The binder covered an exposed β-strand edge on a cyclin-dependent kinase inhibitor 3 family protein from an unclassified Cellvibrio. On one side of that strand lay the end of a helix, and on the other a longer helix that formed a largely hydrophobic groove with it.

Target sequence: MSARTSLTHPLIINPISVSAGELGLTFCPGKKQPNAMTGSWDRDITLDIATIKSWGADAIISLLEDFEHEELQVPELPAVYQREFKTWYNLPIQDKNAPNQNWLENWLAIRGLIHTQLNNGEKIMIHCKGGFGRTGTVAAMILMDFGYSVTDAIIECRKARELSVETLAQEQFLMDYSQLRKSHARR

Starting minibinder, 66 residues: MIVFSSPDGKLLLILIDERNGKIYAIMITGDISISIEIDKEDFEKMKKMSNDERFKYFEELVEKYR

Structure prediction before any mutation:
């Protein structure tokens, strides 16, 4: 059976300009999925990391839960992120779900670091397993922090990577997030 | 590995990779973490700081270009 590889299907990083910087939306680098619906993936982590570095990523936001690294056969990915990029944000979100309340509280405490990196012109790659639901949700949150309405944030994410923001729970979370009044006053 | 903790439950770990001598600072709060590489000068400064100063210095390092 013919698998899709990093050579036949080079990693695509879908950019969104934010302030002076960029967000890049993609799926899990190096992943292996023998039973994916559209055909199997047998990616090369070294080639995918090289693509991310060639794009110019300064930071990685990984939304994978710890067990997903084994599931996707990339147990070395955390060590690679630590070694290869200036900043690695490990922000796990349960697959097919919106962020929970503890995650949101922790996010509110650290998002200013991400905002400063973007204001400084840095490039930040965001991924989960497929690069759609969780990735789109967090990318939309960042856009909203920079002044996008919830509707425009989702549209922008979907322009960059089709199918971004996968579930009604994720859409509702973004609606609730839009009603927070803290971030604009504190820049 | 060196571990610093704050009253609000944050942890700051300093790790040295034995193979290449690279030094990592990792801030952990709840289920999330942030990892950066730091140089030896910053490591020595962080060892001498108070805990309040260390966590703020970590944030400054994340925000710097280099």
């Amino acid at each position: 059976m013919s698998a899709r590889t990093s050579l036949t299907h080079p990693l695509i990083i879908n950019p969104i300009s934010v302030s002076a910087g960029e967000l890049g939306l993609t799926f899990c680098p190096g992943k292996k999925q023998p039973n994916a619906m559209t055909g199997s993936w047998d990616r090369d982590i070294t080639l995918d990391i090289a693509t991310i570095k060639s794009w110019g990523a300064d930071a990685i936001i990984s939304l994978l839960e710890d067990f997903e690294h084994e599931e996707l056969q990339v147990p070395e990915l955390p060590a690679v992120y630590q070694r290869e990029f200036k900043t690695w944000y490990n922000l796990p979100i349960q697959d097919k779900n919106a962020p929970n309340q503890n995650w949101l509280e922790n996010w509110l405490a650290i998002r200013g670091l991400i905002h400063t990196q973007l204001n400084n012109g840095e490039k930040i790659m965001i991924h989960c397993k497929g690069g759609f639901g969780r990735t789109g949700t967090v990318a939309a949150m960042i856009l909203m922090d920079f002044g996008y309405s919830v509707t425009d944030a989702i549209i922008e994410c979907r322009k960059a990577r089709e199918l971004s923001v996968e579930t009604l729970a994720q859409e509702q979370f973004l609606m609730d997030y839009s009603q927070l009044r803290k971030s604009h006053a504190r820049r | 590995m060196i571990v610093f903790s704050s009253p609000d439950g944050k942890l700051l770990l300093i790790l040295i990779d034995e193979r290449n001598g690279k030094i990592y600072a990792i801030m952990i709060t709840g289920d999330i973490s942030i990892s950066i590489e730091i140089d030896k000068e910053d490591f020595e400064k962080m060892k001498k700081m108070s805990n309040d100063e260390r966590f703020k210095y970590f944030e400054e390092l994340v925000e710097k270009y280099r």

In the starting model, the binder's fourth strand extended the target's sheet, with S33 and S35 pairing through the backbone with target N90 and W88. Binder I32 lay against target L91, N106 and I110, I34 against Y89 and I110, and I36 against T87. Binder Y24 rested on target Q82 and R83, while the binder's second helix set E59, V62 and E63 around target L113. All structures and binding outcomes described here were computed, and none was measured. At each step, mutations were made in the best design so far, called the reference.

## Step 1: T29V/E37K

T29V/E37K gave a better predicted binder and became the reference. On the third strand, T29 had only grazed target N106, whereas valine packed against it and made a backbone hydrogen bond. On the fourth, E37 had hardly reached target K86, while lysine hydrogen-bonded to the backbone of target R83. An amino group plausibly suits the free carbonyls near a helix end, but either mutation could have supplied the gain. Binder E63 meanwhile lost its hydrogen bond to target T116.

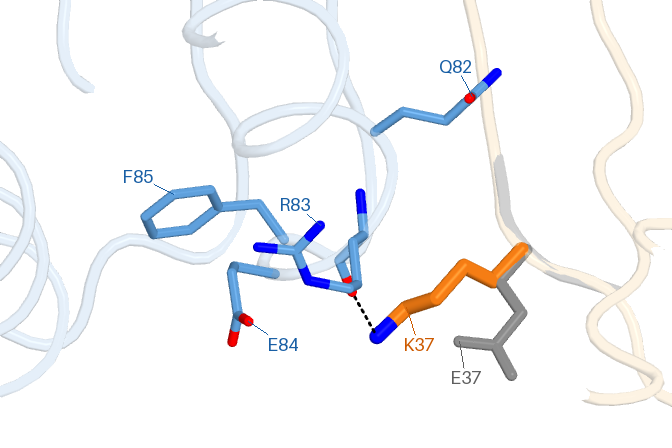
E37K, with the old side chain in gray, the new one in orange, and target Q82, R83, E84 and F85 in blue. In every panel, a dashed line is a polar contact in that particular model; a bond that most other predictions lack is treated as absent in the text.

## Step 2: E63M

E63M left predicted binding about the same and was not kept. Like glutamate, methionine lay against target L113 and T116 from the end of the second helix and made a backbone hydrogen bond to N120. The negative charge appeared dispensable.

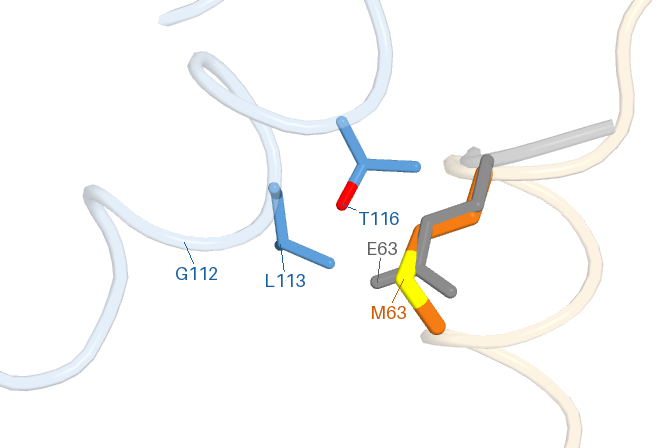
E63M beside target G112, L113 and T116.

## Step 3: S35Y/E63H

S35Y/E63H was expected to hurt, so the reference stood. Tyrosine preserved the strand pairing with target W88 but replaced serine's hydrogen bond to Q82 with packing. Histidine still touched target T116 but lost L113 and the backbone bond to N120. Its ring may fit less well than a flexible chain, although the tyrosine could also have been responsible.

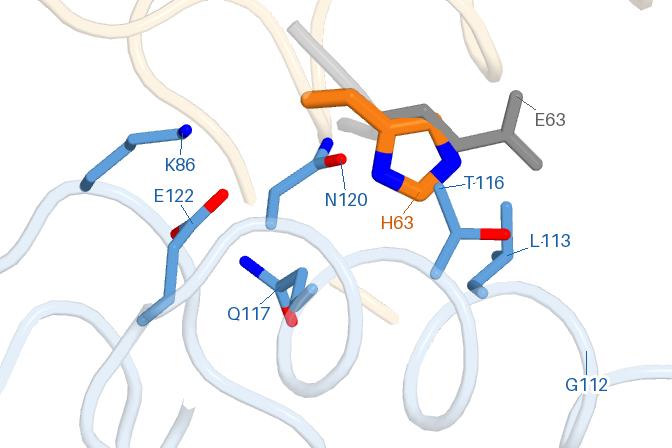
E63H with nearby target residues, including L113, T116 and N120.

## Step 4: I36Q

I36Q made little difference to predicted binding and was set aside. Isoleucine had packed against T87 on the target strand, and glutamine hydrogen-bonded to it instead, as threonine's mixed character allows. Binder Y24 gained contact with target R83, and binder K37 with F85 and the K86 backbone, while binder V29 let go of N106. These changes may have cancelled out.

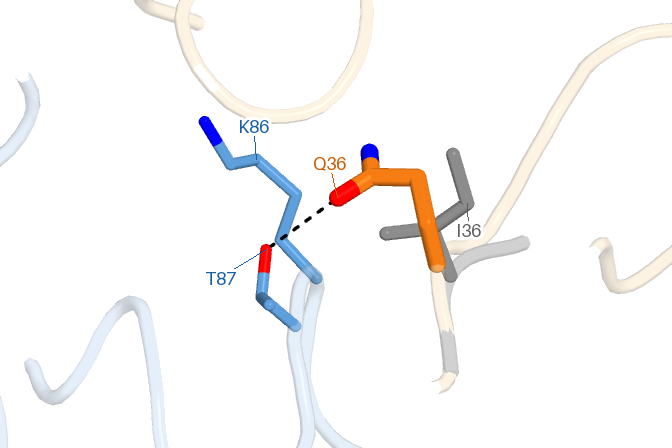
I36Q opposite target K86 and T87.

## Step 5: G30S/I34M

G30S/I34M was a far poorer predicted binder and was dropped. Previously, loop residue G30 had skimmed target N106 and I34 had sat against Y89 and I110. The variant could not be placed reliably, so its contacts are unknown. Serine may have disturbed a turn that needed glycine, or methionine may have suited the strand less well than β-branched isoleucine.

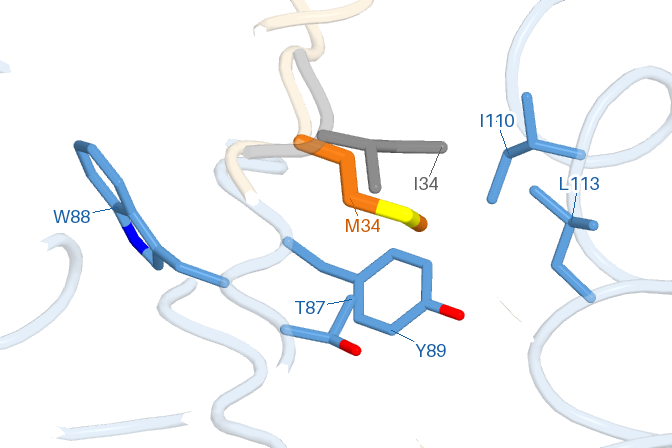
I34M laid onto the earlier design's pose, near target Y89, I110 and L113.

## Step 6: K64Q

K64Q was expected to help and was carried forward. Both residues, in the binder's tail, made a backbone hydrogen bond to target K86, and binder E63 now regained its bond to T116. Removing a positive charge near a target lysine may have eased repulsion, though the contacts alone did not establish why the design improved.

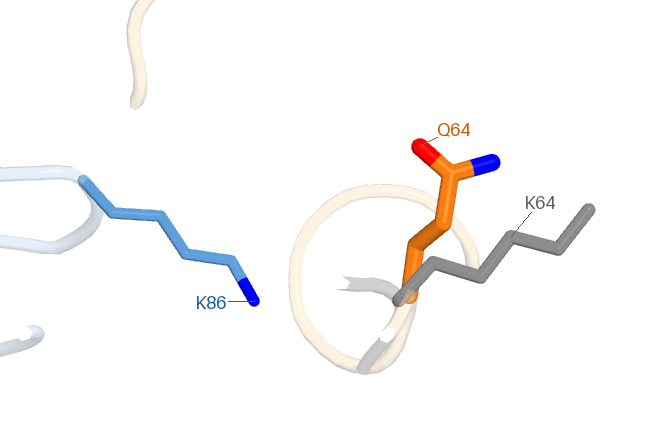
K64Q next to target K86.

## Step 7: I32Q/R66F

I32Q/R66F was expected to hurt severely and went no further. I32 had nestled among target L91, N106 and I110, and the terminal R66 had formed a salt bridge with target D58. Neither replacement held a consistent contact, and the binder adopted a different pose. Losing a hydrophobic anchor or a charge pair could each explain this.

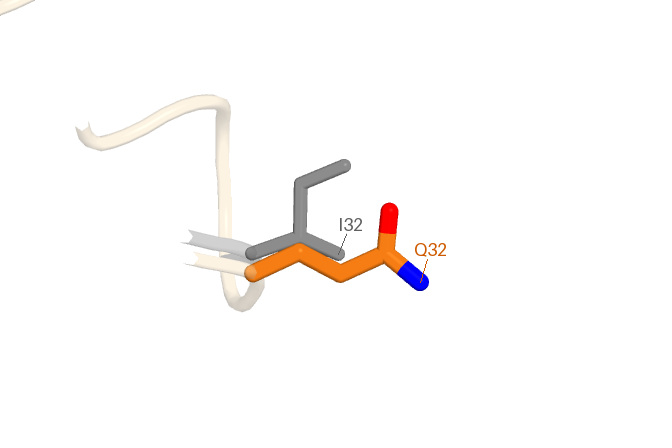
I32Q with the old binder laid onto the new pose and no target residue close enough to draw.

## Step 8: I34V/E59R

With I34V/E59R, predicted binding was essentially unchanged, and so the reference stayed. Valine, also β-branched, kept target Y89 and I110 and added L113. Arginine leaned on L113 from the second helix as glutamate had, suggesting that this contact did not depend on charge. Binder V62 gained target Q117, while binder Y65 lost E122.

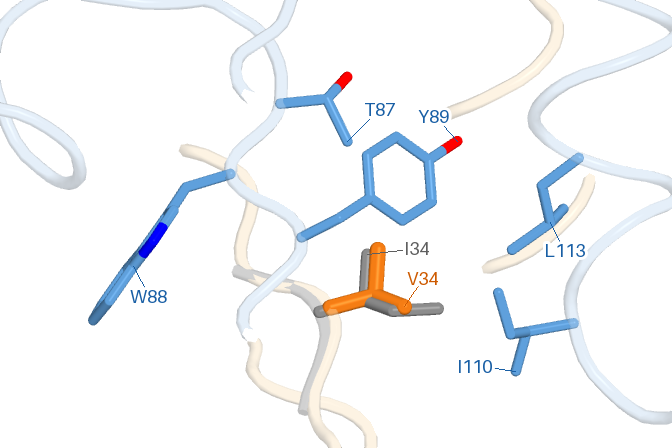
I34V among target T87, W88, Y89, I110 and L113.

## Step 9: E63R

E63R was expected neither to help nor to hurt, and was not adopted. Arginine retained the packing on target L113 and T116 and the backbone bond to N120, but lost the hydrogen bond to T116. Tolerance of a charge reversal suggested that the aliphatic stem mattered more than the tip.

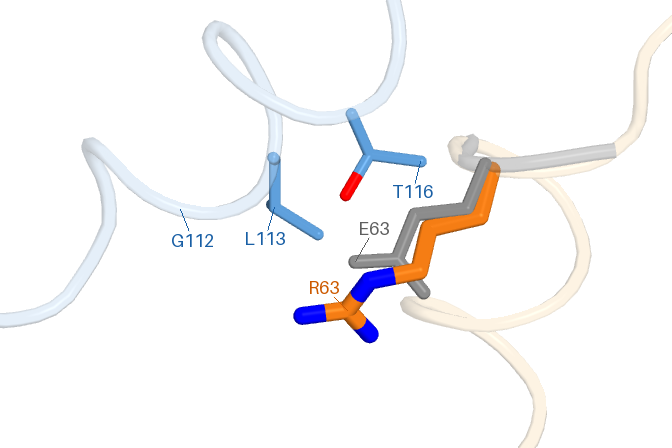
E63R alongside target G112, L113 and T116.

## Step 10: L61F

L61F produced a much poorer predicted binder and was discarded. This second-helix leucine had only brushed target K86, and phenylalanine made no lasting contact. Elsewhere, binder I36 lost target T87, E63 its bond to T116, and Y65 its contact with N120, although binder K22 gained R83. The larger ring probably disturbed the binder's own packing and shifted the interface indirectly.

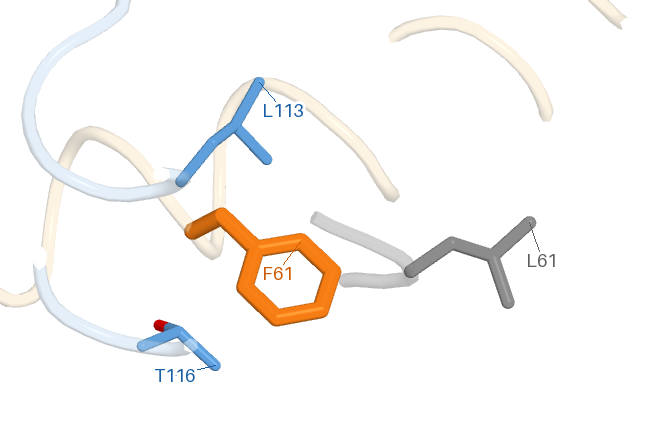
L61F with the old binder laid onto the new pose, near target L113 and T116.

## Step 11: E63L

E63L came out level with the reference in predicted binding and was not retained. Leucine covered target L113 and T116 without the hydrogen bonds to T116 or N120, and binder Y65 lost target E122. Nonpolar contact seemed sufficient at position 63.

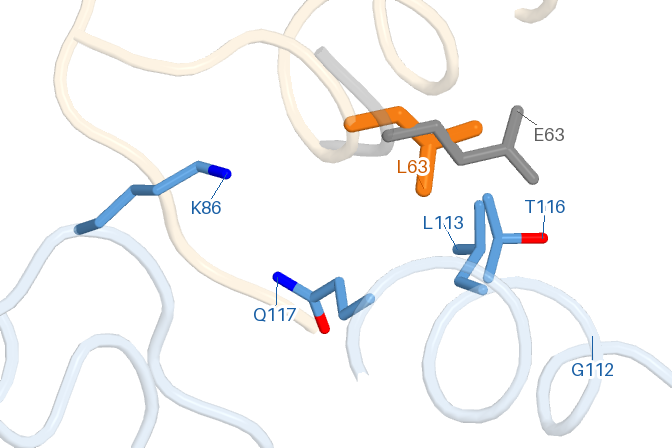
E63L with target K86, G112, L113, T116 and Q117.

## Step 12: Y65P

Y65P was a better predicted binder and became the reference. Tyrosine had lain against target N120 and E122, which proline scarcely reached, but neighbouring binder R66 now packed against its salt-bridge partner, target D58. Proline restricts the backbone and may have steadied the tail in a position that favoured this pairing.

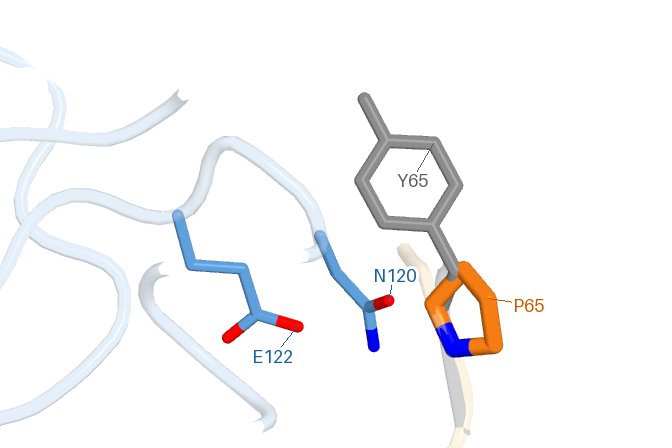
Y65P near target N120 and E122.

## Step 13: S35V

S35V had no appreciable effect on predicted binding, so serine stayed. Valine maintained the backbone pairing and packing with target W88 while giving up the hydrogen bond to Q82. That bond was perhaps worth little, or was offset by valine's preference for strands.

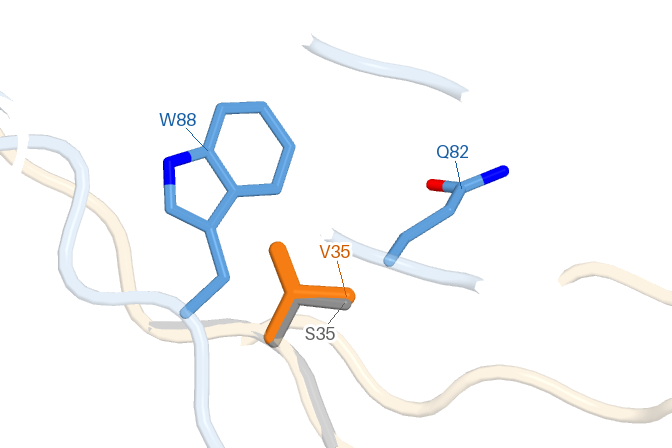
S35V beside target Q82 and W88.

## Step 14: I34L/E59P

I34L/E59P was expected to hurt and was rejected. Leucine kept isoleucine's partners, target Y89 and I110, but proline largely withdrew from L113. Binder K22 replaced K37 in packing against target R83, bringing like charges together, while K37 gained a backbone bond to K86. A proline within a helix is a natural suspect, though its effect was not separated from the leucine's.

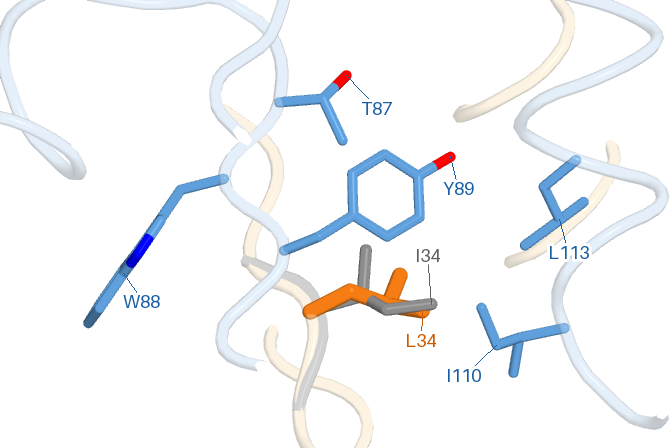
I34L among target T87, W88, Y89, I110 and L113.

## Step 15: K37R/V62E

K37R/V62E made a far poorer predicted binder, leaving the reference in place. Arginine kept the hydrogen bond to the target R83 backbone but lost lysine's packing there. Glutamate, like valine, touched target L113 and Q117, but exchanged a backbone bond to K86 for a hydrogen bond to Y89. Binder E63 also lost its bond to T116. Burying a carboxylate in the groove may have cost more than the new bond repaid, although arginine could share the blame.

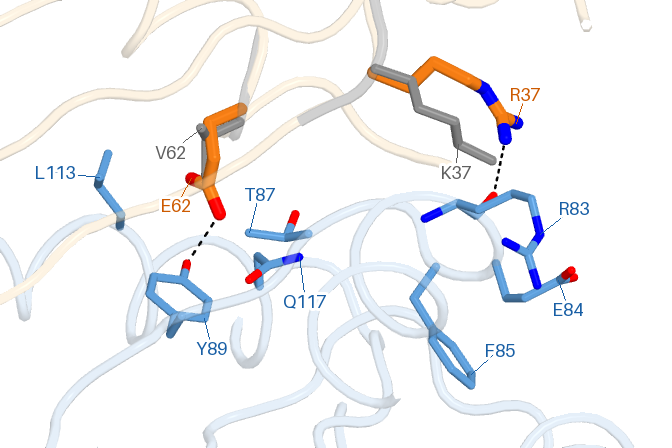
V62E and K37R with target residues including R83, Y89, L113 and Q117.

## Step 16: E63D/R66G

E63D/R66G was a poorer predicted binder and was not kept. The shorter aspartate still contacted target T116 and N120, but lost L113 and the hydrogen bond to T116. Glycine gave up the salt bridge and packing with target D58, making a backbone bond to E122 instead. Either shortening could account for the decline.

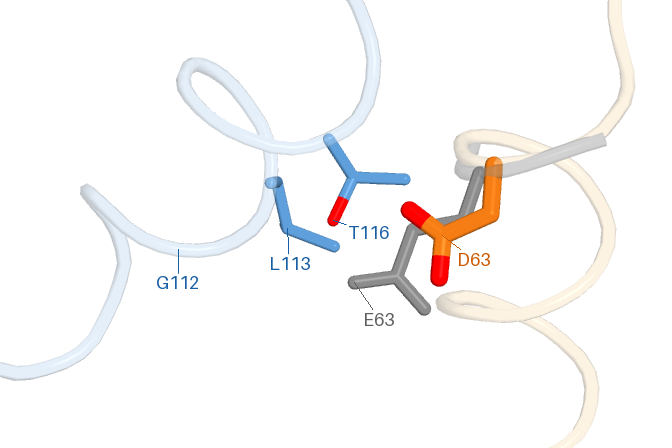
E63D near target G112, L113 and T116.

## The final design

The best design was the reference from step 12, carrying T29V/E37K/K64Q/Y65P. It was a far better predicted binder than the start, with a confidently modelled interface.

Final sequence: MIVFSSPDGKLLLILIDERNGKIYAIMIVGDISISIKIDKEDFEKMKKMSNDERFKYFEELVEQPR

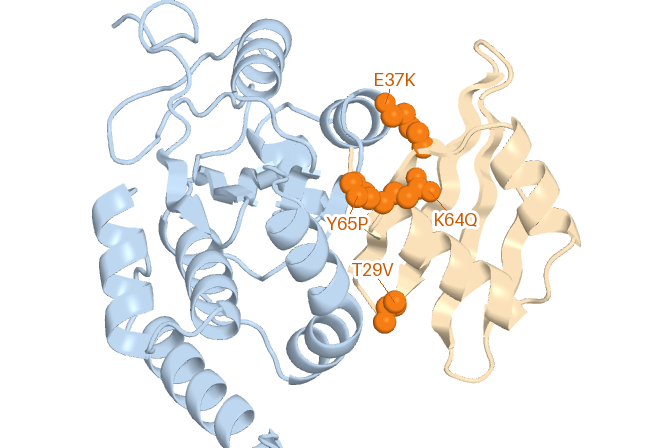
The final complex, with the target in pale blue, the binder in pale orange, and side chains that differ from the start as orange spheres.

## What this target wants

The predictions favoured a binder strand paired with target W88 and N90 through positions 35 and 33, with serine or valine serving about equally at 35. Beside it, they favoured hydrophobic residues in the groove: isoleucine at 32, a β-branched residue at 34 against target Y89 and I110, and valine at 62 against L113. Binder position 36 accepted isoleucine or glutamine. Position 63 accepted acidic, basic or nonpolar side chains that reached both target L113 and T116.

The predicted gains came at the edges. Binder V29 and K37, introduced together, engaged target N106 and R83, while glutamine at 64 and proline at 65 each improved a tail whose R66 paired with target D58.

The clearest thing to avoid in the binder was phenylalanine at 61, even though that position hardly met the target. With less certainty, because the mutations came in pairs, the predictions also argued against a polar residue at 32, a charge at 62, proline at 59, replacing G30, losing the reach of position 63 to target L113, and removing the terminal arginine.